# Mutational analysis of a nanobody designed against a Gordonia protein

The target was a limonene-1,2-epoxide hydrolase domain-containing protein from Gordonia.

Target sequence: MLIELPRPVAEFFDAVNSRDFDALACCLAEDISYHLAVPHPPVTGRTAVVDALRVSLTAADRVSWEPISHLADHDRTFVERVDRFWFGAHEAAIEVTGVFELAGDTIGAIRDYADLDTWRQRKAAALNAARPTDEGDR

Starting nanobody, numbered sequentially along the chain: QLQLVESGGGLVQAGGSLRLSCTASGSSDYMGWFRQGPGKEREFVASINWITGSTYYVDSVKGRFTISRDNAKNTLYLQMNSLKSEDTAVYYCAAYEVYGKLPKYHWGKGTRVTVSS

A model of the two together, with the target as the first chain:
Amino acid sequence: MLIELPRPVAEFFDAVNSRDFDALACCLAEDISYHLAVPHPPVTGRTAVVDALRVSLTAADRVSWEPISHLADHDRTFVERVDRFWFGAHEAAIEVTGVFELAGDTIGAIRDYADLDTWRQRKAAALNAARPTDEGDR
Amino acid sequence: QLQLVESGGGLVQAGGSLRLSCTASGSSDYMGWFRQGPGKEREFVASINWITGSTYYVDSVKGRFTISRDNAKNTLYLQMNSLKSEDTAVYYCAAYEVYGKLPKYHWGKGTRVTVSS
Repeated sequence: MLIELPRPVAEFFDAVNSRDFDALACCLAEDISYHLAVPHPPVTGRTAVVDALRVSLTAADRVSWEPISHLADHDRTFVERVDRFWFGAHEAAIEVTGVFELAGDTIGAIRDYADLDTWRQRKAAALNAARPTDEGDR
Repeated sequence: QLQLVESGGGLVQAGGSLRLSCTASGSSDYMGWFRQGPGKEREFVASINWITGSTYYVDSVKGRFTISRDNAKNTLYLQMNSLKSEDTAVYYCAAYEVYGKLPKYHWGKGTRVTVSS
């Protein structure tokens, strides 16, 4: 690992992991483009990106987006990570590679790559395991 | 097509209470309440995971609002207590899925809540 995470990228992960949406907004450019799942269309604009992440992150009881490795140059950072979501005690995790493009001291674009079919299967399994039972213990 | 029908809005004095209802014609993993105040963008208020029953509230309503459900009637509720003038808005019921990190919504038509001082 040749370079530390650029500050706005590190702050992005800190804000996500604490679900601090004011801090999240501060690390994004006003005109940010975030492909939440390539090749689906991006969410565009700081307010829209924060709103989308607010809804998606709070759909889980707890989250932990954990960077594993990264490569960075002047304008881009490639982050290999695991995004973990909990529904009660039940974890769903998905392997993600994100490309972050900087615009000065903020993030101007994000493109996330992941296997959405694998994610849907793992989330469905975790949600089903977290479903309350009428009879409790058997 | 999923349809959402809200009711329970009205005029109430500050400190008062209202209960909103939303009946859905089908199922969704999440339901929630959003609101749009005068001159403001629509904002998230509260949600419930329809599968687990887990709830989430924005800080401005926590302790005053309670989201709940009746699975048999496929109905979402919002109990609003200690209402403030800042709570004046059109309240929208939403049913949604989250694909990866991308929310996809179905919206109701909204019900107006006016809090007078």

All structures and binding outcomes described here were predicted by computer, not measured.

1. The mutant combining S54->Q, Y96->M, V98->Q and K101->D greatly underperformed the starting design in silico, leaving that design as the baseline. Binder K101 had formed salt bridges with target D83 and D112, while binder S54, Y96 and V98 had engaged target D61, V55 and S56, respectively. An aspartate at 101 might be repelled by those acidic partners, but the mutant could not be placed reliably, and no single mutation could be blamed.

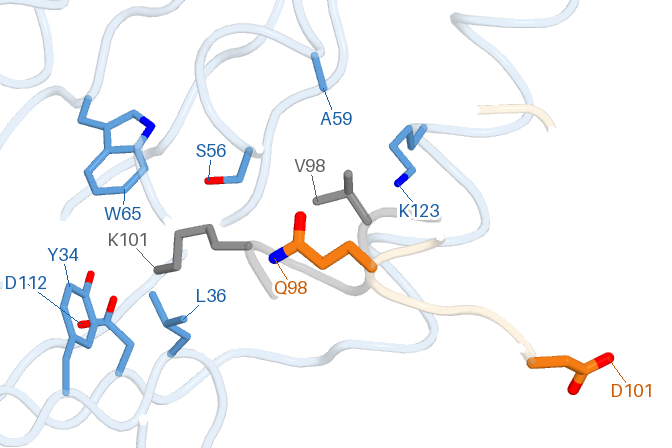
K101->D and V98->Q are overlaid on the baseline pose near target S56, W65, D112 and K123, with old side chains gray, new ones orange and target residues blue. Only one of the repeated predictions is pictured each time, with dashes for its possible hydrogen bonds; the discussion ignores those that don't recur across predictions.

2. G100->Y was computed to be favorable and entered the baseline. The glycine had offered only a backbone hydrogen bond to target W119. The tyrosine lay against target F85, I94, L116 and W119 and hydrogen-bonded to D83. Nearby, binder K101 lost its salt bridge to target D83 but gained hydrogen bonds to target Y34 and the L36 backbone. Filling a largely hydrophobic pocket probably accounted for the improvement.

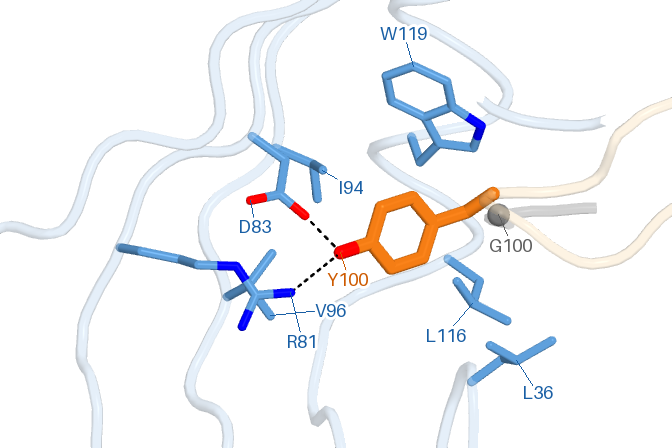
G100->Y is shown with target D83, I94, L116 and W119.

3. Together, Y56->F, Y99->H, Y100->F and Y105->F underperformed the baseline in silico and were not retained. Binder F56 and F105 preserved the contacts with target T58 and V55, while H99 gave up a marginal one with target W119. Binder F100 remained among hydrophobic residues but lacked the hydroxyl that had bonded to target D83. That loss may have mattered for an aromatic ring in this pocket, although it was not tested alone.

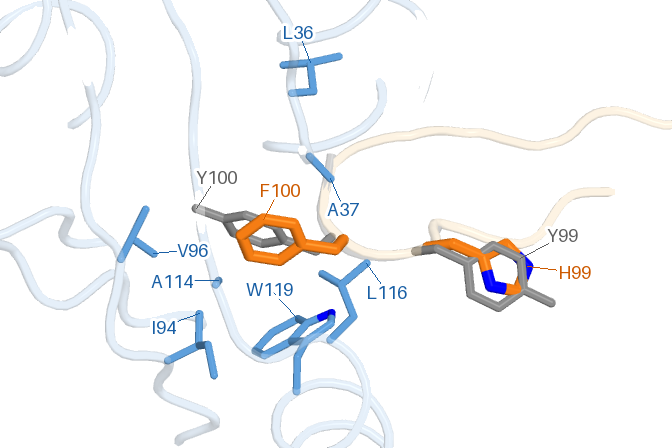
Y100->F and Y99->H appear beside target A37, I94, L116 and W119.

4. The combination of I51->F, Y100->E, L102->R and Y105->R was computed to be strongly unfavorable and was discarded. No dependable model of the complex emerged. In the baseline, binder Y100 had filled the pocket, L102 had touched target L36 and H40, and binder Y105 had covered target V55. Placing charges on these mostly nonpolar surfaces was plausibly costly, as may have been the larger residue at 51, beside target L127 and R131.

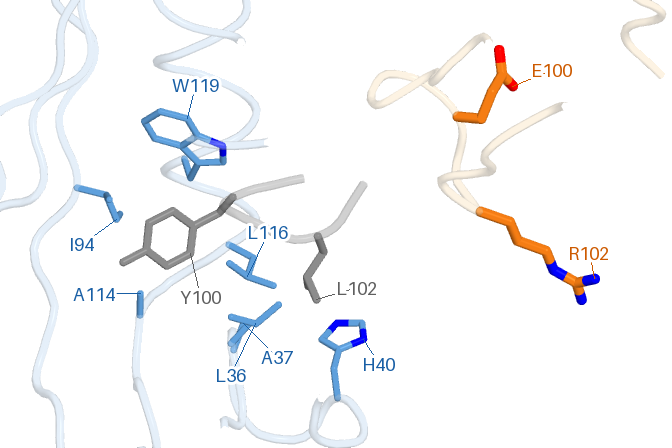
Y100->E and L102->R are superimposed on the baseline pose near target L36, H40, I94 and W119.

5. With Y30->Q, Y56->S, K101->A and Y105->M, the nanobody underperformed by a wide margin in silico, and the baseline stood. Binder Q30 still met target A59 but lost the hydrogen bond to its backbone. Binder S56 only grazed target T58, and M105 let go of target V55. Alanine at 101 surrendered the lysine's polar bonds and its packing against target L53 and W65. A new salt bridge between binder D29 and target K123 apparently could not offset these losses.

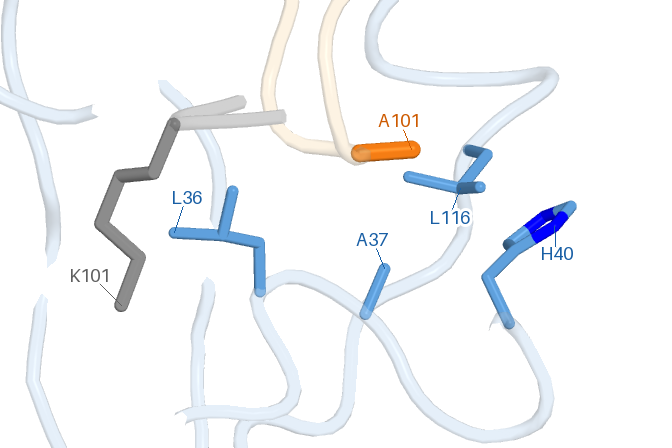
K101->A is shown near target L36, A37, H40 and L116, with the earlier binder laid onto the new pose.

6. Y30->L, Y100->Q, L102->F and Y105->T were jointly computed to be very unfavorable, and none was kept. Binder L30 rested on target V55 and A59, and F102 retained target H40, but binder Q100 and T105 found no stable partners. The nanobody shifted, losing hydrogen bonds made by its V98 and K101. Vacating the hydrophobic pocket was a likely contributor.

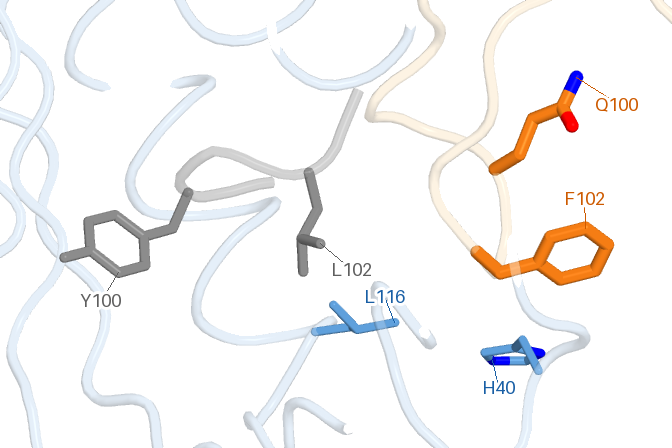
Y100->Q and L102->F are drawn with target H40 and L116, the earlier binder being superimposed on the new pose.

7. The mutant carrying S28->T, Y99->R, Y100->G and P103->I markedly underperformed in silico and was dropped. Binder position 28 had no steady contact before or after, 99 stayed peripheral, and I103 reached target A52 as well as V55. Glycine at 100 merely brushed target S56 and W119. Because this reversed the favorable mutation of mutant 2, the emptied pocket was the most likely cause.

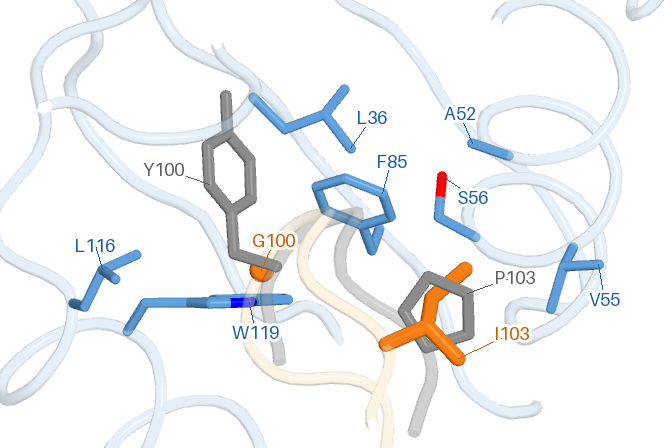
Y100->G and P103->I are shown among target A52, V55, F85 and W119.

8. For Y30->R, N49->I, K101->V and L102->F, the computed effect was highly unfavorable, so the baseline was unchanged. Binder N49 had made only glancing contacts, but the other mutations removed side chains that had bonded to target A59, Y34 and D112 or leaned on target L36 and H40. The mutant's placement was too uncertain to show which loss mattered.

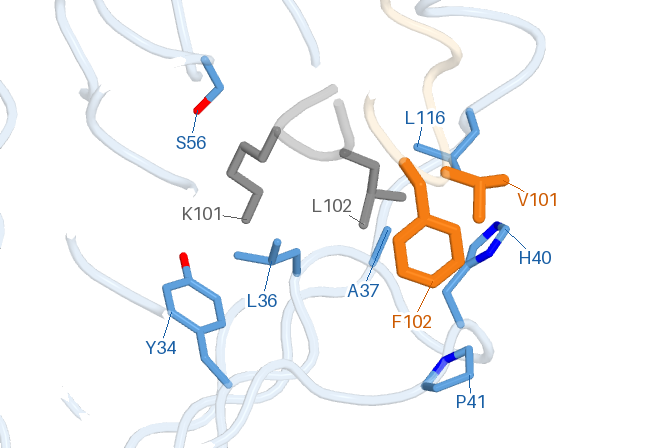
K101->V and L102->F are laid onto the baseline pose beside target Y34, L36 and H40.

9. K101->T outperformed the baseline in silico and was carried forward with Y100. The lysine had made hydrogen bonds and a salt bridge to target D112, but had also held its positive charge close to target R81. Threonine kept the contact with target W65 and formed a backbone hydrogen bond to target S56, while binder Y100 and P103 gained packing against target V96 and A52. A small neutral residue may have avoided both the repulsion and the cost of burying a charge.

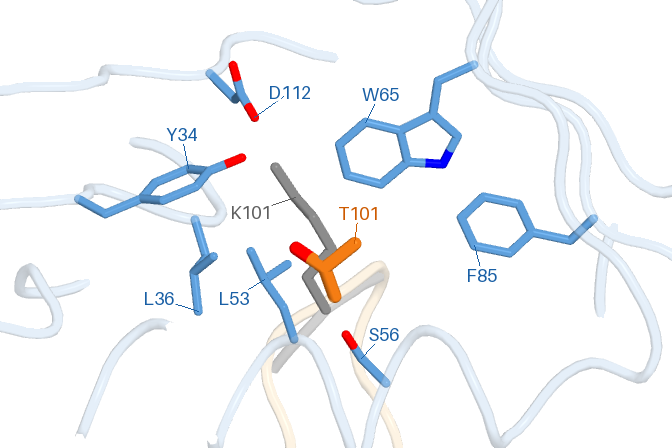
K101->T is shown with target Y34, S56, W65 and D112.

10. On its own, Y105->I was computed to be unfavorable, and the tyrosine stayed. Its ring had rested on target V55, whereas isoleucine made no lasting contact. Methionine and threonine had also lost this contact, suggesting that the reach and flat face of a ring mattered more than hydrophobicity alone.

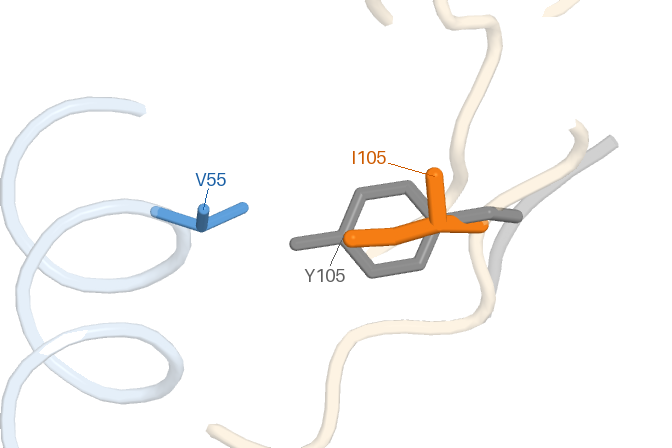
Y105->I appears next to target V55.

11. Y96->F was computed to be essentially neutral and left the baseline as it was. Both rings lay against target V55, so the hydroxyl seemed to contribute little.

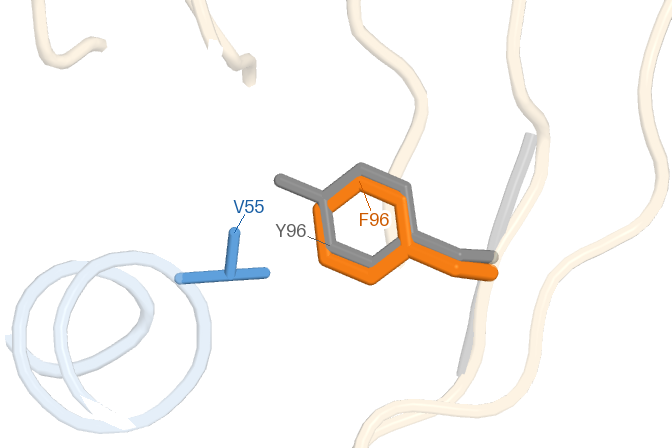
Y96->F is drawn alongside target V55.

12. The mutant with Y30->F, Y96->F, Y100->V and P103->V outperformed the baseline in silico and replaced it. Binder F30 lost the hydrogen bond to target A59 but extended its packing to target F87. Binder V100 gave up hydrogen bonds to target R81 and D83 while still meeting F85, I94 and W119. Binder V103 touched target V55 and S56, where proline had touched A52 and V55. Elsewhere, binder D29 gained a salt bridge with target K123. Credit could not be assigned to one mutation, but in this combination the pocket evidently needed neither a ring nor a hydroxyl.

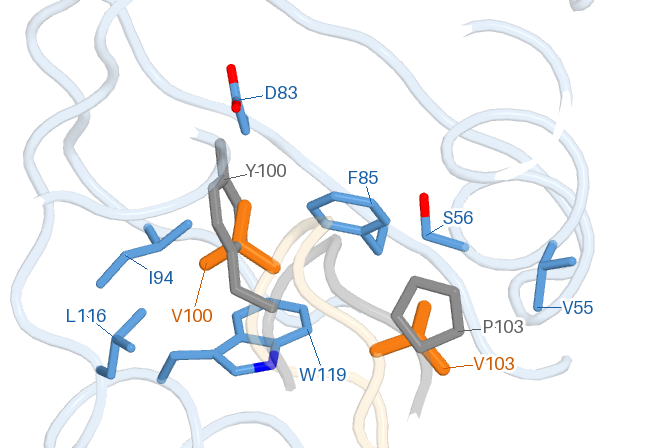
Y100->V and P103->V are shown with target V55, S56, F85, I94 and W119.

13. Introducing F30->L, Y56->F, V98->I and T101->V was computed to be strongly unfavorable, and the set was not adopted. Binder L30 lost target F87, while F56 kept the tyrosine's contacts. Binder I98 moved toward target A59, F87 and L127 and lost its backbone bond to target K123. Binder V101 no longer reached target L53 and W65, hinting that threonine's hydroxyl mattered, since the two residues are similar in size. However, the whole nanobody shifted and its S54 parted from target D61, which obscured individual effects.

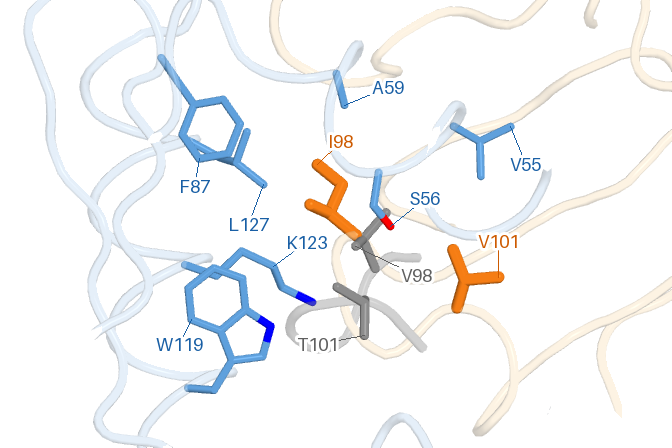
V98->I and T101->V appear with target S56, A59, F87, W119 and K123.

14. F30->H, Y56->E, L102->N and V103->S together underperformed severely in silico and were rejected. Binder H30 gained a hydrogen bond to target K123 but left F87, and binder E56 kept target T58 but not R54. Binder N102 and S103 lost their predecessors' hold on target A37, H40, V55 and S56, and the binding pose moved. These polar side chains were probably poor substitutes for nonpolar packing.

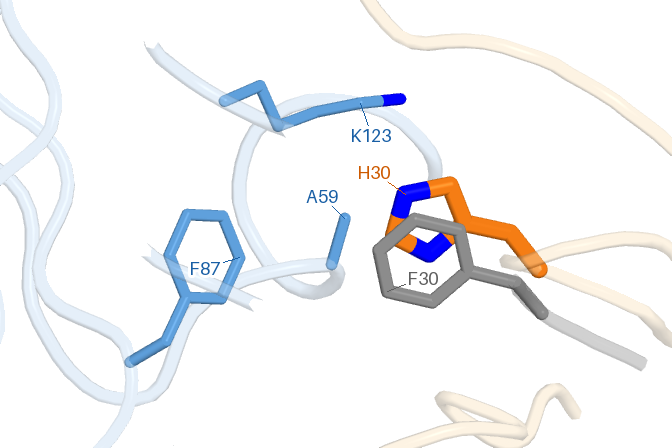
F30->H is shown beside target A59, F87 and K123.

15. I51->L performed about as well as the baseline in silico, and isoleucine was retained. Either isomer lay against target L127 and R131, suggesting that this site was insensitive to where the side chain branched.

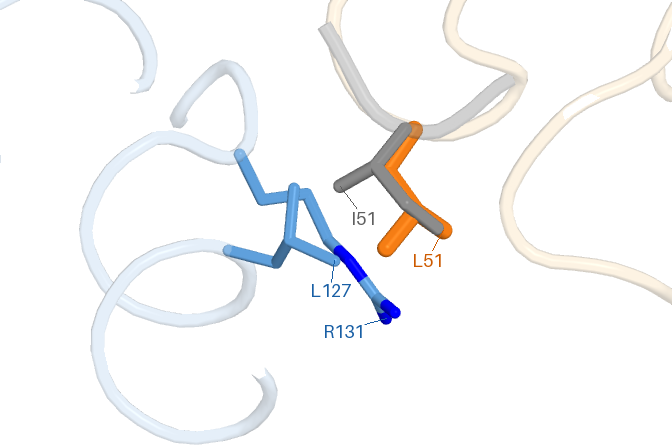
I51->L is drawn with target L127 and R131.

The best design overall was mutant 12, which differed from the start by Y30->F, Y96->F, G100->V, K101->T and P103->V. It far outperformed the starting nanobody in silico, and its interface was predicted with confidence.

Final sequence: QLQLVESGGGLVQAGGSLRLSCTASGSSDFMGWFRQGPGKEREFVASINWITGSTYYVDSVKGRFTISRDNAKNTLYLQMNSLKSEDTAVYYCAAFEVYVTLVKYHWGKGTRVTVSS

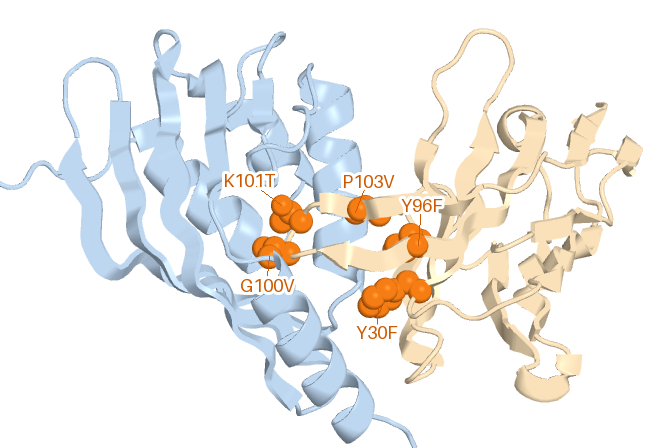
The whole final complex is shown with the target in pale blue, the binder in pale orange and the side chains that differ from the start as orange spheres.

Against this target, the predictions favored a largely nonpolar interface centered on binder positions 98 to 103. Position 100 did best with tyrosine or, alongside other mutations, valine against target F85, I94 and W119. Position 101 favored neutral threonine near target L53 and W65. These were the only positions where a single mutation produced a predicted gain. The best design also placed aliphatic residues at 102 and 103, over target A37, H40, V55 and S56, and aromatic rings at 30, against target A59 and F87, at 56, against target R54 and T58, and at 34, 44, 96 and 105, around target V55. Either isoleucine or leucine served at 51. Polar support came from binder D29 and E97 pairing with target K123, binder S54 bonding to target D61, and the binder V98 backbone bonding to target W119 and K123.

The predictions disfavored glycine at 100 and loss of the ring at 105. On the weaker evidence of combined mutations, they also argued against glutamate or glutamine at 100, aspartate, alanine or valine at 101, polar or charged residues at 102 and 103, and residues other than phenylalanine or tyrosine at 30.